Mutating a nanobody against phosphoribosylglycinamide formyltransferase

The starting design is a 120-residue nanobody that sits against a bacterial phosphoribosylglycinamide formyltransferase, using all three CDR loops and a little framework. Residues are numbered sequentially along each chain, without an antibody numbering scheme.

Target: MKISFLASHGGSSARAIIDAIRTDKLDAEIGVLITNNRDSNILQWCLDNDIEVHHISAKTHRGEDNADEAIQTVLRDANTDLVVCSGYMKKIGPATLRVYPYKILNIHPALLPKFGGIGMYGDHVHRAVLDAGEKESGATVHYVTDNIDEGPIIKQQIIAVDVDDTIESLRNKVQSCEAELYLSALQDILKDE

Starting binder: DVQLVESGGGLVQAGGSLGLSCAASGTTIGRAFLGWYRQAPGKQREMVATSNRDGSTFYADSAKGRFTISRDNAKNTVYLQMNSLKPEDTAVYYCNYLRIRKGLPIAEYWGQGTQVTVSS

Backbone model:
């Protein structure tokens, strides 16, 4: 089982999963990491940690369709079995989705299906949760399909929203559970059942 | 051959209840991700409720508090209890089966659907 990664920025969940593979906490092999940002912290981390990394974006490949085809090609050439999105801010394109049906995972910083969809990323999610007066938030690991944030849910972690929470404090609480939740979800789906 | 057969659909007045069943044959449900989806005319198919192999359940906001998904592995059947029905719940309801082994999809099946019509 070879796992490859997509990330736009820090890639904190990708880093944690790679570390889990290297320390035999997750029974998998490391493929490649693809980032859409040349100056991202995840790209430098990959170089420093001997992870094969590719910079692919609509800019580098002259369009979203070309970038999608390049992503699919790089994933296939690496013999990728499963794709893990870690803070990846771009929609997964149809060429990649067609090759990897039920083989692409994402983590979203809300209790999906609530607070998902277009525009619901990063601190926009936490703002929406607080503005709605929600008592609970959390993170959701799910399959990626052609409908944003609507693929089958694998695991969730509920996080309490306190009356005094700010966007920053809620973000930090949710982020603190993301890596362990993603690992638990991967361990569940990797079972021979 | 694998078959998923939905039953329990029909016409019901708003505020009423229906129980849907999905009986599987040719496979077992115990290790599968199971779900109920619906499609109203001219709309995309949407998730209503799902049940993971660890017993976890997840609901669309429109269904939460009104609908309950359950499974009976001995009868090889997944259920959707629908209470407090509204006209906007009118749709064809589909049962879905997804089996994942060693991180890979090894089977996906859909039922033929059962019509639910909620009159005002």
């Amino acid at each position: 089982m070879k796992i490859s990664f997509l990330a736009s920025h820090g890639g904190s969940s990708a880093r944690a999963i790679i570390d889990a593979i290297r320390t035999d906490k997750l029974d998998a092999e490391i493929g490649v990491l693809i980032t859409n940002n040349r100056d991202s912290n995840i790209l430098q981390w990959c170089l420093d940690n001997d992870i094969e990394v590719h910079h692919i974006s609509a800019k580098t490949h002259r369009g979203e369709d070309n970038a999608d085809e390049a992503i699919q090609t790089v994933l296939r050439d690496a013999n990728t079995d499963l794709v893990v999105c870690s803070g990846y801010m771009k929609k997964i394109g149809p060429a990649t989705l067609r090759v990897y049906p039920y083989k692409i995972l994402n983590i979203h910083p809300a209790l999906l299906p609530k607070f998902g969809g277009i525009g619901m990323y990063g601190d926009h999610v936490h703002r929406a949760v607080l503005d709605a007066g929600e008592k609970e938030s959390g993170a959701t690991v799910h399959y990626v399909t052609d409908n944003i944030d609507e693929g089958p849910i694998i695991k969730q972690q509920i996080i309490a929203v306190d009356v005094d929470d700010t966007i920053e404090s809620l973000r930090n609480k949710v982020q603190s559970c993301e890596a362990e939740l993603y690992l638990s979800a991967l361990q569940d789906i990797l079972k021979d059942e | 051959d694998v078959q998923l057969v939905e039953s329990g659909g029909g016409l019901v007045q708003a505020g009423g209840s229906l129980g849907l069943s999905c009986a599987a044959s040719g496979t077992t449900i115990g290790r599968a991700f199971l779900g109920w989806y619906r499609q109203a005319p001219g709309k995309q198919r949407e998730m209503v409720a799902t049940s993971n192999r660890d017993g976890s359940t997840f609901y669309a906001d429109s269904a939460k508090g009104r609908f309950t998904i359950s499974r009976d592995n001995a009868k090889n059947t997944v259920y959707l209890q629908m209470n407090s029905l509204k006209p906007e719940d009118t749709a064809v309801y589909y049962c879905n089966y997804l089996r994942i082994r060693k991180g890979l999809p090894i089977a996906e099946y859909w039922g033929q659907g059962t019509q639910v019509t909620v009159s005002s």

In CDR2, N52 hydrogen-bonds to the backbone of target I153 and I154, F58 packs against target I153 and Q156, and R53 forms salt bridges with target D188 and E193. CDR3 reaches both the target's C-terminal end and the loop carrying target Y102 and K103. All structures and effects described here come from computation, not experiment. Each design is built on the current lead, initially this starting binder, and compared with it.

With F33H, the binder is predicted to hold the target far more loosely. F33, in CDR1, only grazes target I153, I154, D188 and I189, yet with histidine no reliable pose emerges. A smaller, more polar ring may suit these largely hydrophobic surroundings poorly.

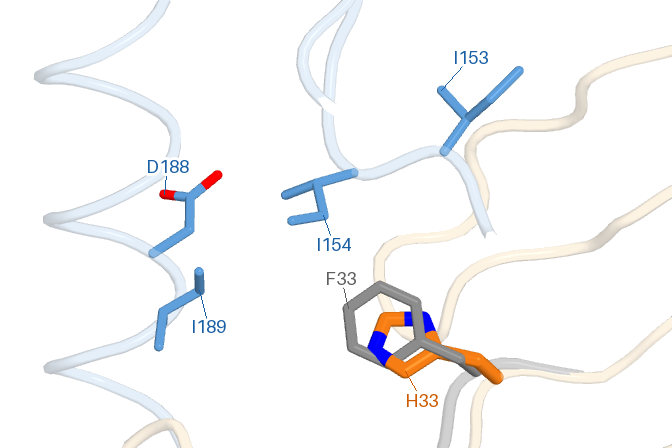
F33H near target I153, I154, D188 and I189, with the old side chain gray, the new one orange and target residues blue. Here and below, any dashes link polar atoms that lie close in one sampled model; the text counts only contacts that most of the models share.

G103F is expected to leave the complex about as stable as before, so the lead stays. The CDR3 glycine makes a backbone hydrogen bond with target I189, whereas phenylalanine merely brushes target D81. The binder shifts and its F33 gains packing on target Y143 and P152, perhaps offsetting the loss.

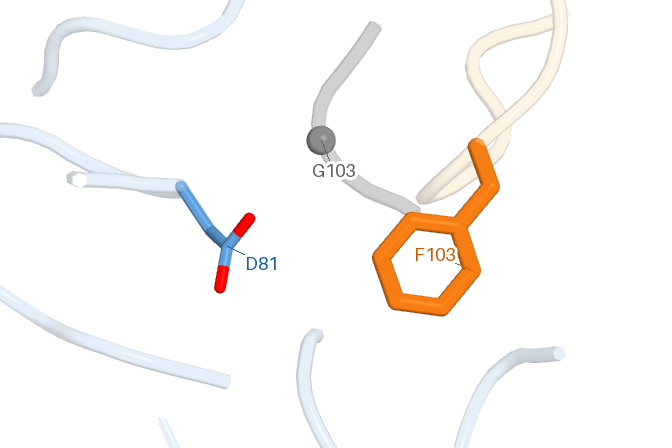
G103F beside target D81, with the old binder overlaid on the new pose.

P105K gives a worse predicted binder than the current lead. This CDR3 proline rests on target Y102 and K103, while lysine finds no lasting partner. Proline probably contributes both a compact packing surface and a stiffer loop.

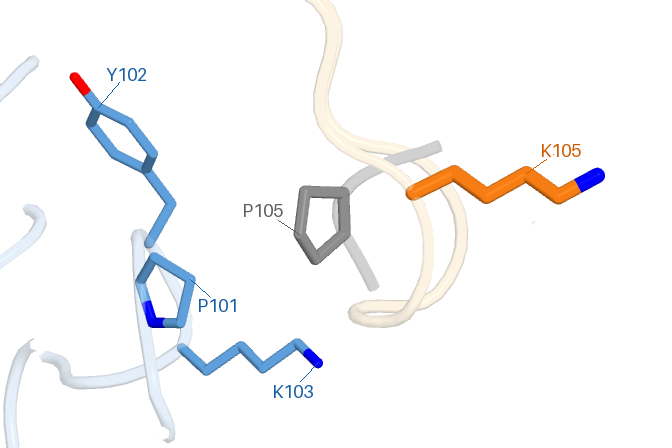
P105K near target P101, Y102 and K103.

In the model, N52D+R53L+R99S+L104M strongly disfavors complex formation. The original residues hydrogen-bond to the target backbone, pair with target D188 and E193, and pack on target M1 and K103. The variant has no dependable pose, and we cannot assign blame among four simultaneous changes.

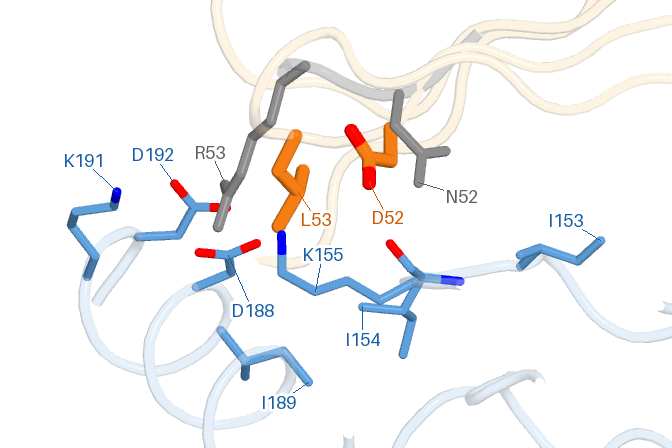
R53L and N52D near target I153, I154, D188 and I189.

R53E+F58R+R99Y+R101E may render the binder far less potent, by prediction. Again no pose is trustworthy. Binder R53 and R101 form salt bridges with the target's acidic C-terminal stretch, where glutamates would plausibly be repelled, but the packing of F58 and a hydrogen bond from R99 are also at stake.

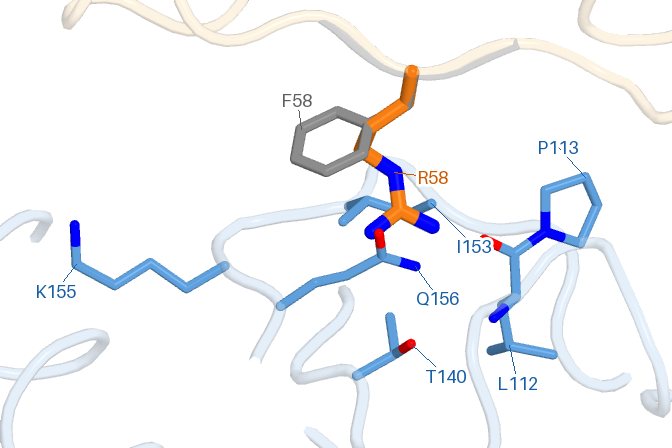
F58R near target I153, K155 and Q156, with the variant overlaid on the earlier pose.

The binder carrying F33Y+D54V+S56D+Y59G is predicted to bind more tightly, and it becomes the current lead. As the pose shifts, Y33 packs on target Y143 and I154, where phenylalanine made only glancing contacts. In CDR2, V54 gives up the aspartate's salt bridge with target K155, position 56 still has no steady partner, and position 59 still skims target P113. The tyrosine's packing is a tempting explanation, but the gain belongs to the whole set.

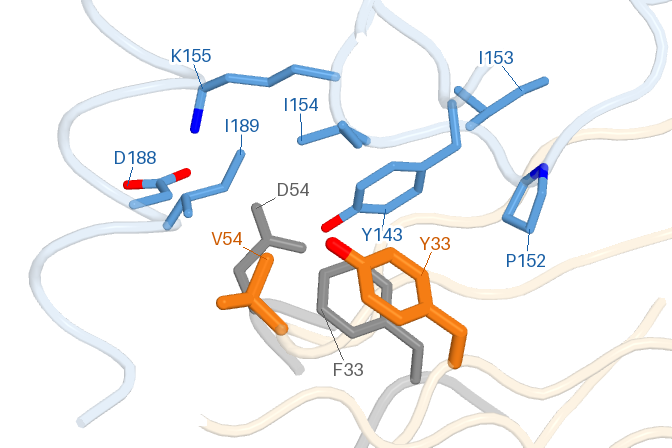
F33Y and D54V near target Y143, I154, K155 and D188.

R53L is expected to strengthen the complex, and it is carried forward. In the lead, arginine hydrogen-bonds to the backbone of target D188 and pairs with target D192. Leucine instead packs on target I189. The binder resettles, so that its R31 bonds to the backbone of target D188 and I189 and its Y33 bonds to target Y143. A hydrophobic contact and a better seating apparently outweigh a salt bridge. This same mutation appeared in an unsuccessful combination earlier, which shows how little a group reveals about one member.

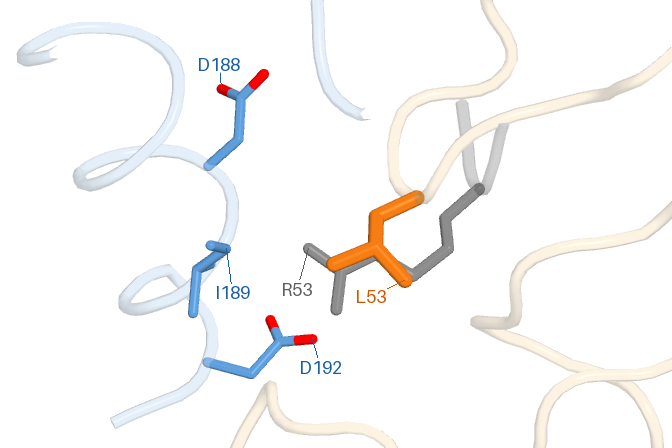
R53L beside target D188, I189 and D192.

Against the current lead, L53Q+F58L+G59T+K102M is computed to be far worse. Q53 loses leucine's packing on target I189, L58 trades target Q156 for P113, and T59 makes no steady contact. Binder M102 gains packing on target M1, K103 and E193, but the pose moves and the new hydrogen bonds from R31 and Y33 disappear.

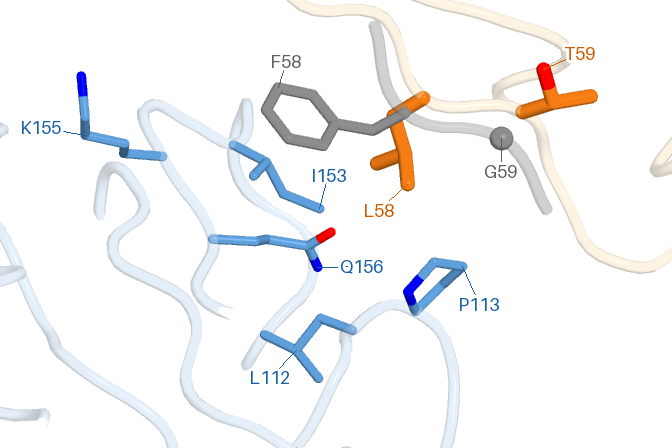
F58L and G59T near target P113, I153 and Q156.

Relative to the lead, L53K+F58Y+G103D+P105E seems in the model to disfavor the complex. K53 restores a salt bridge with target D192 at the expense of packing on I189, and Y58 packs much as phenylalanine does. Neither new CDR3 acid finds a partner, so proline's contacts with target Y102, K103 and Y143 go unreplaced. The same R31 and Y33 bonds are lost.

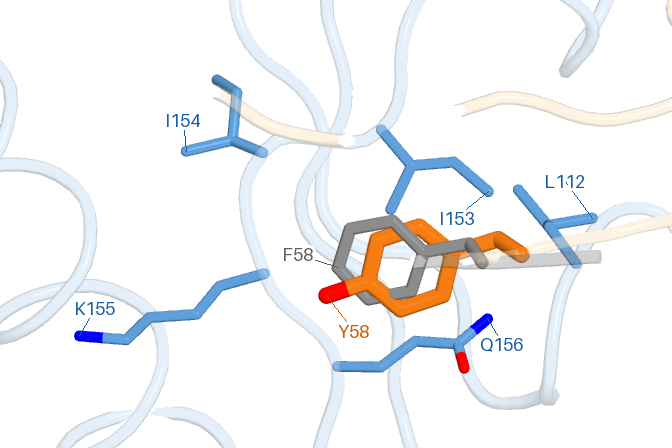
F58Y near target I153, K155 and Q156.

Y33D+V54P+K102L+E108D is predicted to make the binder much less potent. D33 loses the tyrosine's hold on target Y143 and I154, and P54 only grazes target D188, where valine packs. Binder D108 keeps a hydrogen bond to target Y102 but loses the packing. Binder L102 gains contacts with target M1, K103 and E193, evidently too little to compensate.

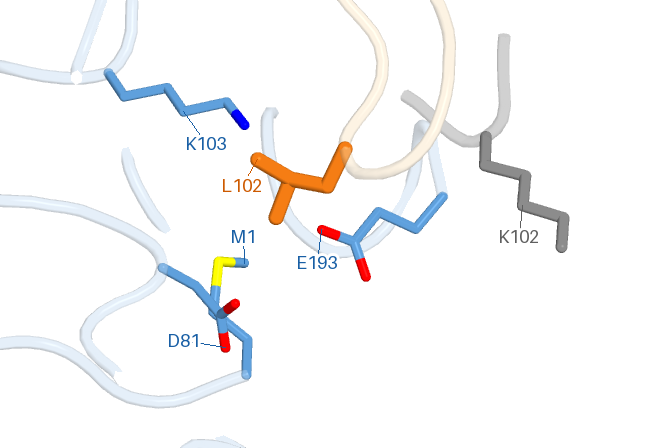
K102L near target M1, K103 and E193, with the old binder overlaid on the new pose.

With Y33F+V54N+F58V+G103L, predicted binding is far looser. F33 still packs on target Y143 but has no hydroxyl to bond with it. N54 swaps packing on target D188 for a hydrogen bond, V58 loses target Q156, and binder L103 hardly reaches the target. The pose shifts and R31 loses its backbone bonds, leaving several possible causes.

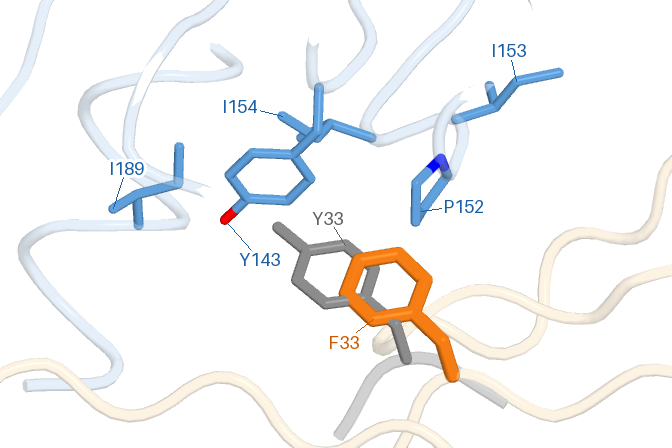
Y33F near target Y143, P152 and I154.

L98Y is expected to strengthen the complex and joins the current lead. Both side chains, in CDR3, pack on target Y102 and P152, but a broad aromatic ring probably fits against those two rings better. Binder M47 and F58 also gain packing on target I153 and K155 respectively, while R31 loses its bond to target I189.

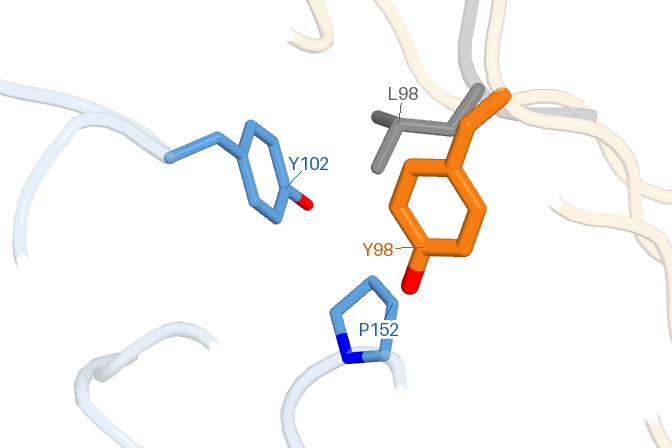
L98Y beside target Y102 and P152.

P105F is computed to be far worse than the lead. Proline packs on target Y102 and Y143, whereas phenylalanine keeps only Y102, and binder L53 comes away from target I189. Since both lysine and phenylalanine fare poorly here, proline's shape and backbone restraint likely matter more than hydrophobicity alone.

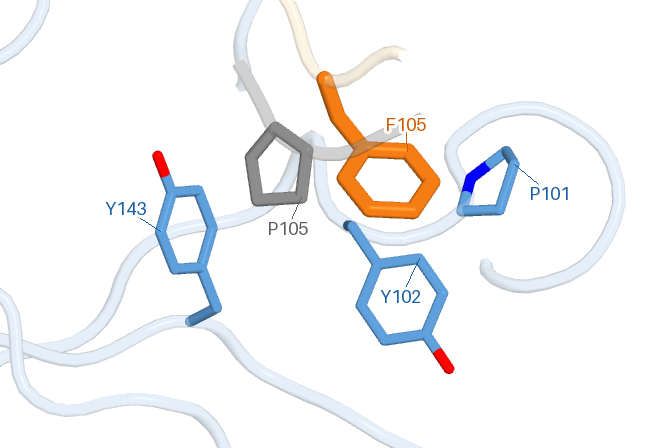
P105F near target P101, Y102 and Y143.

L53S strongly disfavors the modelled complex. Serine loses the packing on target I189, and with it go the hydrogen bonds from binder R31 and Y33 and the packing of V54 on target D188. Leucine seems to seat this whole region in a way that the polar side chains tried here do not.

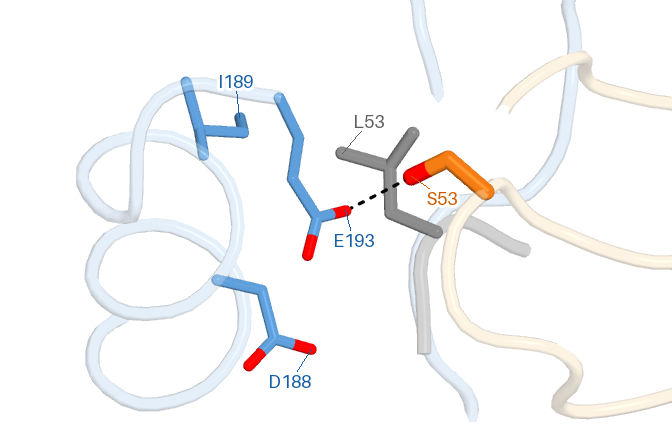
L53S near target D188, I189 and E193.

N52W+D56Q+Y98L+P105F may leave the binder far less potent, according to the prediction. W52 packs on target I154 and D188 but lacks asparagine's bond to the backbone. Q56 loses a salt bridge that D56 by now makes with target K155, L98 loses target P152, and F105 lies on target P101, Y102 and K103 but leaves Y143. Both CDR3 changes go against earlier single-mutation results, so the CDR2 changes cannot be judged separately.

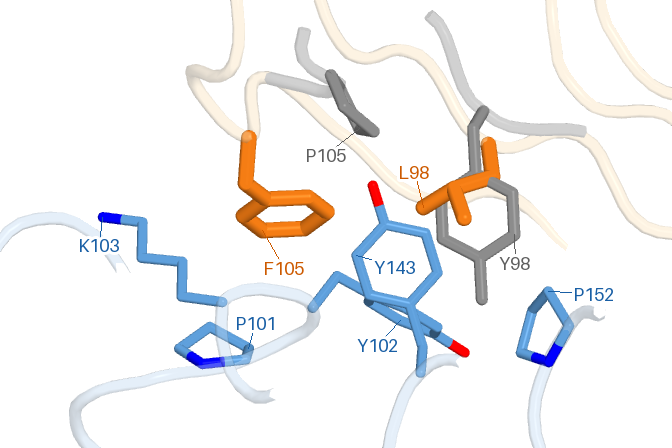
P105F and Y98L near target Y102, Y143 and P152, with the old binder overlaid on the new pose.

N52R is predicted to loosen binding greatly. Asparagine hydrogen-bonds to the backbone of target I154, while the arginine variant has no convincing pose. The site probably needs a short, neutral group that can bond to the strand.

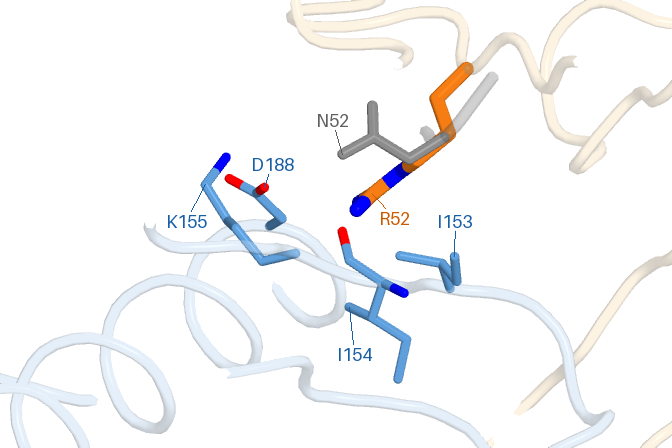
N52R near target I153, I154 and K155, with the variant overlaid on the earlier pose.

F58Y is expected to weaken the complex. Tyrosine keeps the packing on target I153, K155 and Q156 and even adds a hydrogen bond to the Q156 backbone, so local contacts do not explain the result. The cost may lie in CDR3, where binder L104 loses target M1 and I189 and P105 loses target Y102.

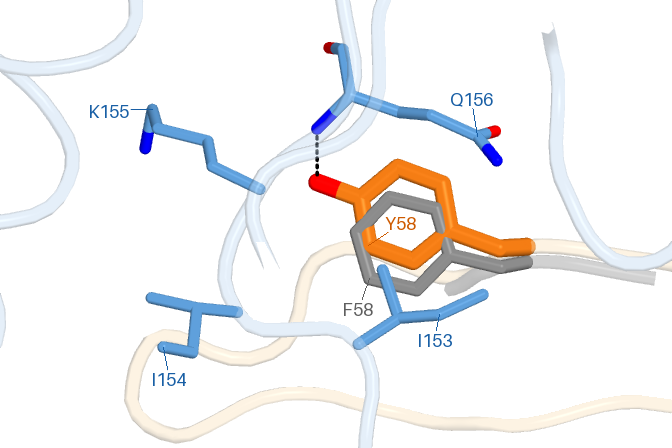
F58Y beside target I153, K155 and Q156.

The best design overall carries F33Y+R53L+D54V+S56D+Y59G+L98Y. It is predicted to bind far better than the start, with a confidently modelled interface.

Final binder: DVQLVESGGGLVQAGGSLGLSCAASGTTIGRAYLGWYRQAPGKQREMVATSNLVGDTFGADSAKGRFTISRDNAKNTVYLQMNSLKPEDTAVYYCNYYRIRKGLPIAEYWGQGTQVTVSS

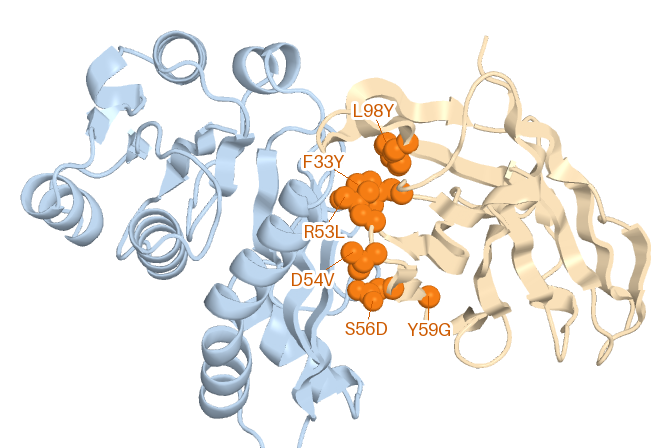
The final complex, with the target pale blue, the binder pale orange and the mutated side chains as orange spheres.

The predictions favor a binder that covers this target's hydrophobic and aromatic residues and secures them with a few hydrogen bonds. They favor leucine at 53 against target I189, tyrosine at 98 against target Y102 and P152, and proline at 105 against target Y102 and Y143. Tyrosine at 33 both packs on and bonds to target Y143, although it was introduced only in a group. Along the target strand from I153 to Q156, the preferred residues are asparagine at 52, bonding to the backbone, and phenylalanine at 58, packing on the side chains. Binder R31, L104 and E108 add contacts whose individual worth is untested.

The predictions argue against histidine at 33, arginine at 52, polar or charged side chains at 53, and replacing F58 or P105. An extra salt bridge or hydrogen bond is a poor trade when packing elsewhere is lost to make it.